# Mutating a minibinder against a bacterial HicB family protein

Target, a bacterial HicB family protein (possibly a single domain of it): MMRYRGYEARVEPDPRAGILHGEVVGIRDVITFQAESADQIEQAFHDSVDYYLGFCRRRGEHPETPGQ

Starting minibinder, 87 residues: GPPRAVIIGVGEDGPRIKVVRPIRSLRDVLRIADEVIEELRDEISPKAARRLRRAAELAVEIMRRRGVPDADLRGEVILIPRPEPER

A model of the two together, with the target as the first chain:
Amino acid sequence: MMRYRGYEARVEPDPRAGILHGEVVGIRDVITFQAESADQIEQAFHDSVDYYLGFCRRRGEHPETPGQ
Amino acid sequence: GPPRAVIIGVGEDGPRIKVVRPIRSLRDVLRIADEVIEELRDEISPKAARRLRRAAELAVEIMRRRGVPDADLRGEVILIPRPEPER
Repeated sequence: MMRYRGYEARVEPDPRAGILHGEVVGIRDVITFQAESADQIEQAFHDSVDYYLGFCRRRGEHPETPGQ
Repeated sequence: GPPRAVIIGVGEDGPRIKVVRPIRSLRDVLRIADEVIEELRDEISPKAARRLRRAAELAVEIMRRRGVPDADLRGEVILIPRPEPER
């Protein structure tokens, strides 16, 4: 599992779309991301987490953290 | 509790501008994906459209696996715009 800023994600291949699909685990909110390669999927994970944190901050909402 | 946010990143194939839409049911996620694809047809290639729709399908599958009910949702689906370079 990948880890970034306290979040964990699992990655699975998506043969129908020919890409890798990622899902952040351990929280109620849903954060997903896609990339064509293993090199790109880690960046997609980081970008999606950064986006989620920024989105929550701009709305004045507390982001979920795993293990609450 | 059900998710407040359903964030979907499709990478380089994504829209230039983030899209935020409320959802009341799991099927709203797919309906919104189809509506967004149509609204942004000048910005999204056919390949990007298929990947966005597939990403929405997978998000719904995740929610179902987590036991999220099909109705009475009070959250939003968010389509992340194309990523910027990381720092």

All complexes described here are models, and the binding outcomes drawn from them are predictions, not measurements.

The site spans a target sheet and a neighboring helix. The binder's first strand pairs with the backbone of target Val30, Thr32 and Gln34. Its second helix lies across target Ile19, His21, Glu23 and Val30, while its third strand meets Tyr51 and Phe55 on the target helix.

All mutations are in the binder. Each mutant is built from and compared with the reference, the best design so far, which is initially the starting design.

## 1. Valine 77 to threonine

Binder Val77, in the third strand, has no lasting contact with the target. The mutation is predicted to be deleterious and is dropped. Threonine makes no steady contact either, so the interface does not explain the result. Its hydroxyl may suit the binder's own packing less well.

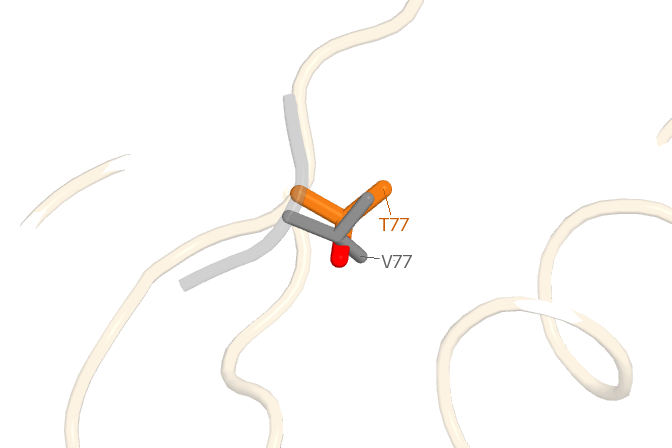
Valine 77 to threonine, with the old side chain gray and the new one orange; target residues, blue in other close-ups, are too distant to appear. Dashes in these pictures mark polar contacts in a single prediction; the text goes by what most predictions agree on, which may be fewer bonds.

## 2. Arginine 4 to glutamate

Binder loop residue Arg4 forms a salt bridge with target Asp29 and a hydrogen bond to the backbone of target His62, close to the like charge of target Arg28. Computed binding goes down sharply. Glu4 keeps a backbone hydrogen bond to Asp29 but loses both side-chain bonds and sits near target Glu61. Repulsion probably replaces attraction in this acidic patch.

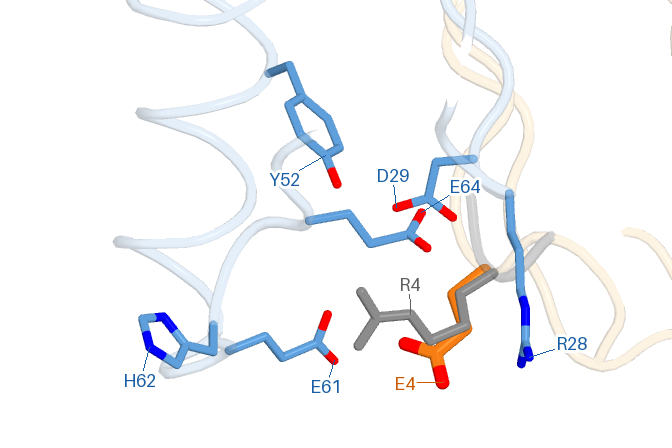
Arginine 4 to glutamate, with target Arg28, Asp29, Glu61 and His62.

## 3. Arginine 66 to phenylalanine

From the second helix, binder Arg66 pairs with the charge of target Glu23 and hydrogen-bonds to the target backbone at Val24, Ile27 and Asp29. The change is predicted to be strongly deleterious. Phe66 only grazes Ile27. An aromatic ring has neither the charge nor the hydrogen-bond donors of arginine, which likely accounts for the loss.

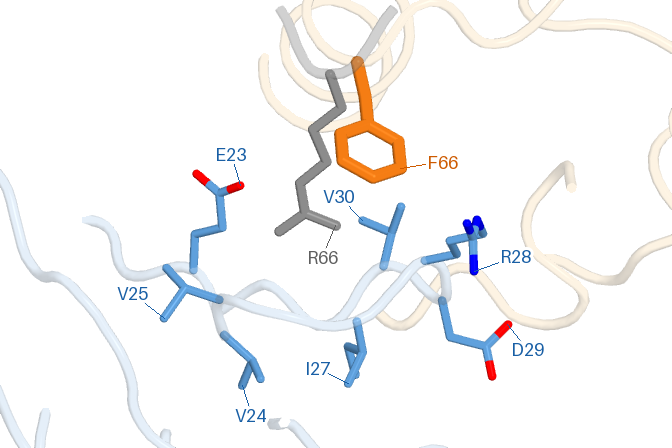
Arginine 66 to phenylalanine, with target Glu23, Val24, Ile27 and Asp29.

## 4. Leucine 58 to alanine

Binder Leu58, in the second helix, rests against target His21. With alanine, computed binding goes down. The remaining methyl group hardly reaches the histidine, suggesting that this position needs enough nonpolar bulk to cover the ring.

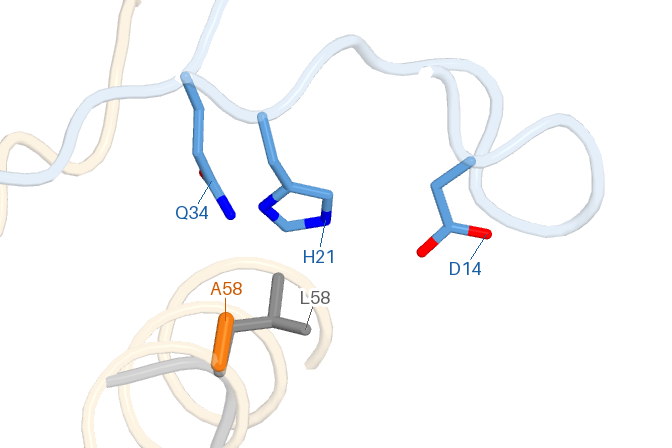
Leucine 58 to alanine, with target Asp14, His21 and Gln34.

## 5. Arginine 51 to lysine, arginine 54 to lysine and proline 83 to aspartate

In the second helix, binder Arg51 lies against target Ile19 and Glu36, forming a salt bridge with the latter. Binder Arg54 bridges to target Asp14 near target Arg16, and binder loop residue Pro83 brushes target Asp47. Together the mutations are predicted to be deleterious.

Lys51 retains the Ile19 contact and the salt bridge but no longer packs against Glu36. Lys54 scarcely reaches Asp14, and Asp83 has no steady partner. The lost Asp14 bridge is a plausible cause, although no mutation is tested alone.

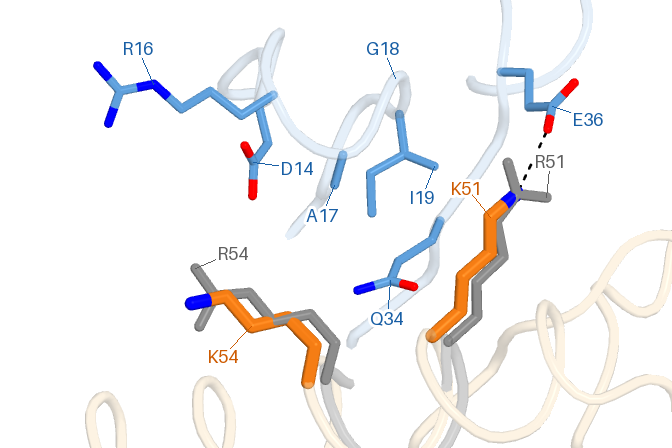
Arginine 51 to lysine and arginine 54 to lysine, with target Asp14, Arg16, Ile19 and Glu36.

## 6. Proline 3 to tryptophan, alanine 5 to tyrosine and arginine 66 to methionine

Binder loop residue Pro3 sits against target Asp29 and Val30. Binder Ala5, in the first strand, bonds to both through its backbone and touches target Phe55. Binder Arg66 holds target Glu23 and the nearby backbone. Computed binding falls steeply.

Trp3 adds contact with target Arg28, while Tyr5 adds packing against target Asp29, Arg59 and Glu61 and a hydrogen bond to Glu61. Met66 touches Arg28 but loses the arginine's polar bonds. Given mutant 3, that loss may outweigh the added surface, though the effects cannot be separated.

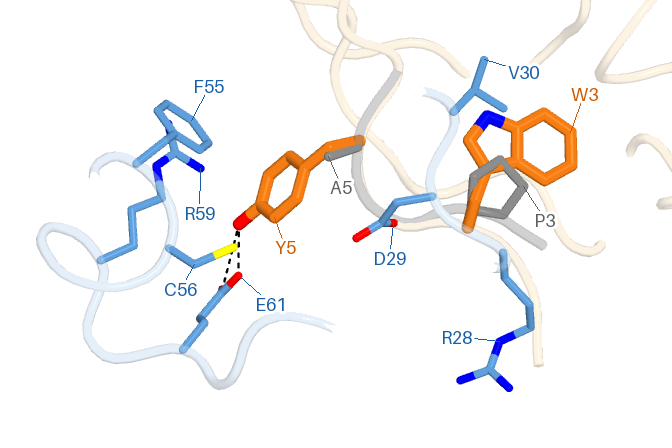
Alanine 5 to tyrosine and proline 3 to tryptophan, with target Arg28, Asp29, Phe55, Arg59 and Glu61.

## 7. Proline 3 to arginine

Binder Pro3, which contacts target Asp29 and Val30, now changes alone. The predicted effect is deleterious. Arg3 leaves those partners for a salt bridge with target Glu61, beside the positive target Arg59, and binder Arg4 loses its backbone bond to Asp29. Proline's rigidity may help hold this loop in place.

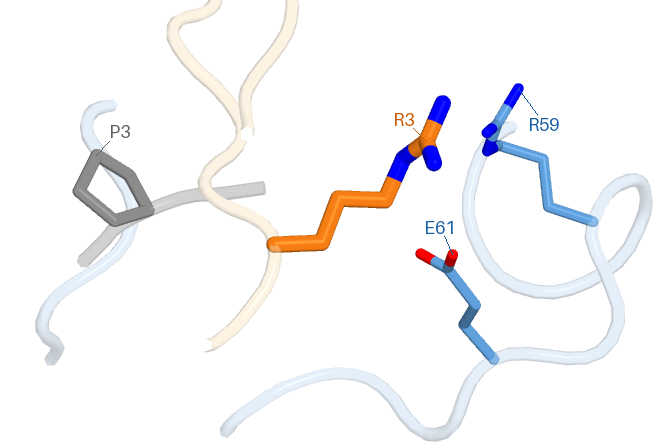
Proline 3 to arginine, with target Arg59 and Glu61 and the old binder overlaid on the new pose.

## 8. Leucine 58 to valine

Binder Leu58 covers target His21 in the reference. Valine is predicted to be neutral here, and the reference stays as it is. Unlike alanine, Val58 still packs against the histidine, so a medium-sized aliphatic side chain appears sufficient.

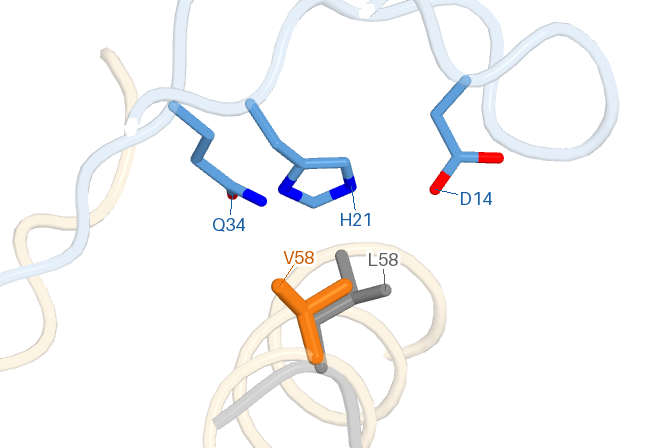
Leucine 58 to valine, with target Asp14, His21 and Gln34.

## 9. Alanine 55 to glycine

Binder Ala55, in the second helix, makes only glancing contact with target Gln34. Computed binding is essentially unchanged, and the mutation is not kept. Gly55 touches Gln34 just as lightly, while binder Val10 gains contact with it. The alanine methyl seems to contribute little in this design.

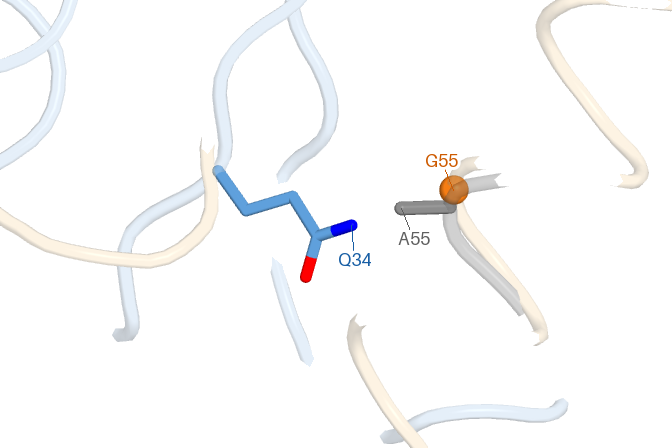
Alanine 55 to glycine, with target Gln34.

## 10. Glutamate 86 to lysine

Binder Glu86 lies in the C-terminal loop without a steady target partner. Reversing its charge is predicted to be neutral, so glutamate stays. Lys86 also finds no partner, which probably explains the tolerance. Elsewhere, binder Gly9 loses its backbone bonds to target Thr32 and Gln34, with no evident net cost.

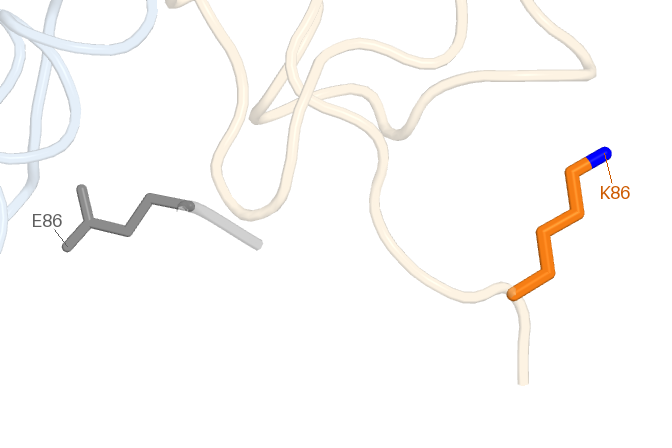
Glutamate 86 to lysine, with the old binder overlaid on the new pose and no target residue near enough to draw.

## 11. Glycine 9 to leucine, valine 20 to isoleucine and arginine 51 to leucine

Binder Gly9, in the first strand, pairs with the backbone of target Thr32 and Gln34. Binder Val20, in the second strand, has no steady target contact, and binder Arg51 meets target Ile19 and Glu36. The combination is predicted to be beneficial and becomes the reference.

Leu9 keeps the strand pairing and adds packing against target Phe33, Asp47 and Ser48. Ile20 lightly touches target Tyr51 and Phe55. Leu51 stays on Ile19 but gives up Glu36. Filling the space between the target's strand and helix with Leu9 is a plausible source of the gain, but the credit belongs to the set.

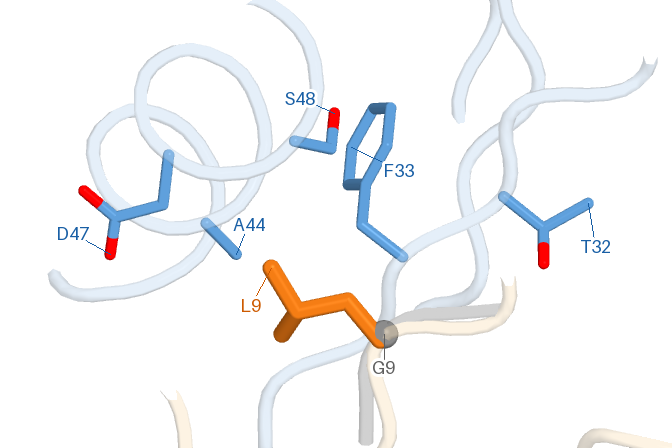
Glycine 9 to leucine, with target Thr32, Phe33, Ala44, Asp47 and Ser48.

## 12. Methionine 63 to alanine

Binder Met63 reaches from the second helix to target Val30. Against the new reference, computed binding drops a long way. Ala63 is almost out of reach of Val30, binder Pro3 loses its contact with that residue, and binder Leu9 loses its backbone bond to target Gln34. Methionine likely buries Val30 and helps seat the paired strands.

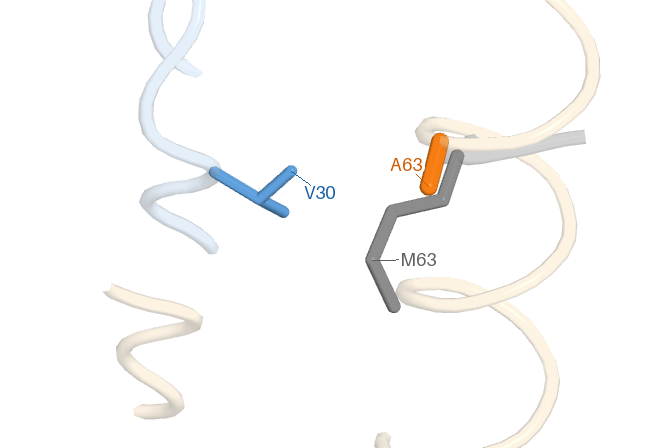
Methionine 63 to alanine, with target Val30.

## 13. Isoleucine 62 to leucine, methionine 63 to isoleucine and glutamate 76 to arginine

Binder helix residues Ile62 and Met63 lie against target Glu23 and Val30, respectively. Binder Glu76, in the third strand, forms a salt bridge with target Arg59. This mutant is predicted to be highly deleterious.

Leu62 and Ile63 keep the same partners, but Arg76 loses the bridge and only skims target Asp29. The binder shifts, and its Pro3 comes away from Asp29 and Val30. The charge reversal, the altered side-chain shapes or both could be responsible.

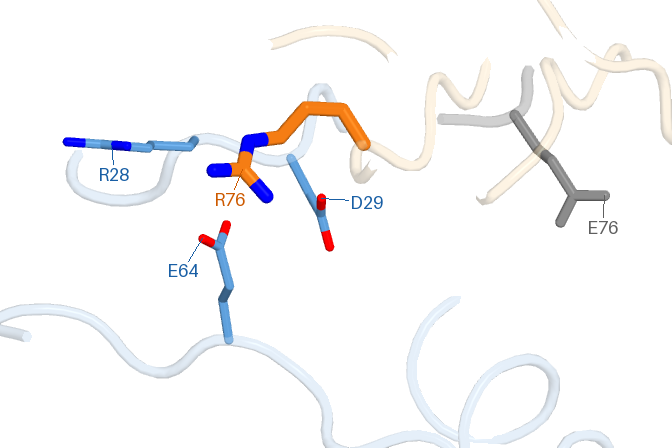
Glutamate 76 to arginine, with target Arg28, Asp29 and Glu64 and the old binder overlaid on the new pose.

## 14. Isoleucine 62 to valine

Binder Ile62 leans on target Glu23. Computed binding goes up with valine, and this mutant becomes the reference. Val62 keeps that contact, binder Arg54 gains packing against target Ala17, and binder Leu58 against target Asp14. A hydrogen bond between binder Glu12 and target Gln40 disappears. The smaller side chain may let the helix settle more snugly on the sheet.

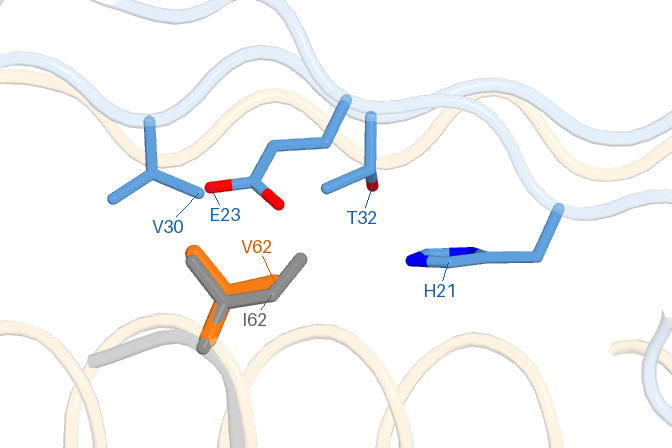
Isoleucine 62 to valine, with target His21, Glu23, Val30 and Thr32.

## 15. Arginine 4 to asparagine

Binder Arg4 still bridges to target Asp29 and bonds to the backbone of target His62. Asparagine is predicted to be strongly deleterious. Asn4 keeps the backbone bond to Asp29 and gains a hydrogen bond to target Glu61, but the salt bridge and His62 bond are gone. Since neutral and acidic replacements both fare badly, arginine's charge and reach probably matter in themselves.

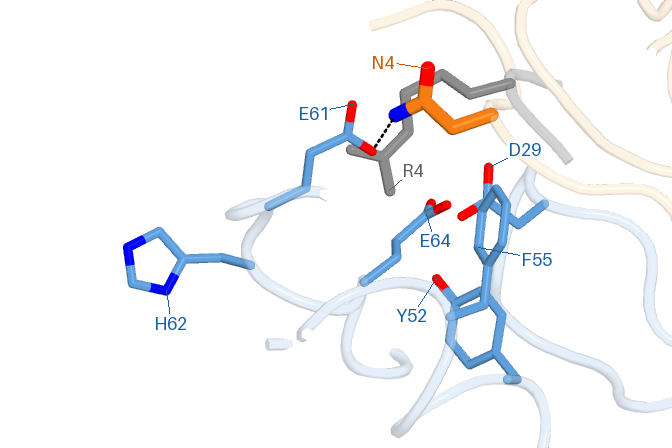
Arginine 4 to asparagine, with target Asp29, Glu61 and His62.

## 16. Leucine 51 to phenylalanine

Binder Leu51 sits on target Ile19. With phenylalanine, computed binding goes down by a large margin. Phe51 keeps Ile19 and adds target Ala17, so the contacts do not explain the drop. The rigid ring may fit this spot less comfortably than leucine does.

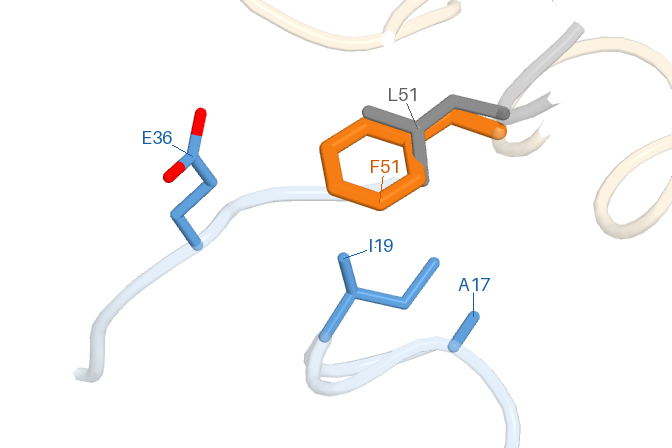
Leucine 51 to phenylalanine, with target Ala17, Ile19 and Glu36.

## The final design

The best design is mutant 14, which carries glycine 9 to leucine, valine 20 to isoleucine, arginine 51 to leucine and isoleucine 62 to valine. Its predicted binding is far better than that of the starting design, and its interface is modeled with confidence.

Final sequence: GPPRAVIILVGEDGPRIKVIRPIRSLRDVLRIADEVIEELRDEISPKAARLLRRAAELAVEVMRRRGVPDADLRGEVILIPRPEPER

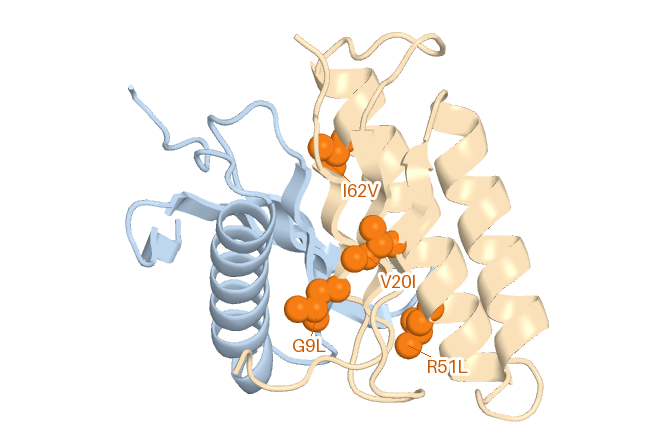
The final complex, with the target pale blue, the binder pale orange and the side chains that differ from the start as orange spheres.

## What this target wants from a binder

The predictions favor a strand paired with target Val30 to Gln34, supported by arginines at binder positions 4 and 66. These form salt bridges with target Asp29 and Glu23, respectively, and also hydrogen-bond to the target backbone.

Along the binder helix, they favor fitted nonpolar side chains: methionine at 63 over target Val30, leucine or valine at 58 over target His21, and valine at 62 beside target Glu23. Binder Leu9, Ile20 and Leu51 are favored as a group. Binder Pro3 is preferred to arginine, and the salt bridges from binder Arg54 and Glu76 look worth keeping, although that evidence comes only from combined mutations.

The predictions argue against replacing binder Arg4 or Arg66, trimming positions 58 or 63 to alanine, and placing phenylalanine at 51 or threonine at 77. Extra contacts from a larger side chain do not by themselves mean better computed binding.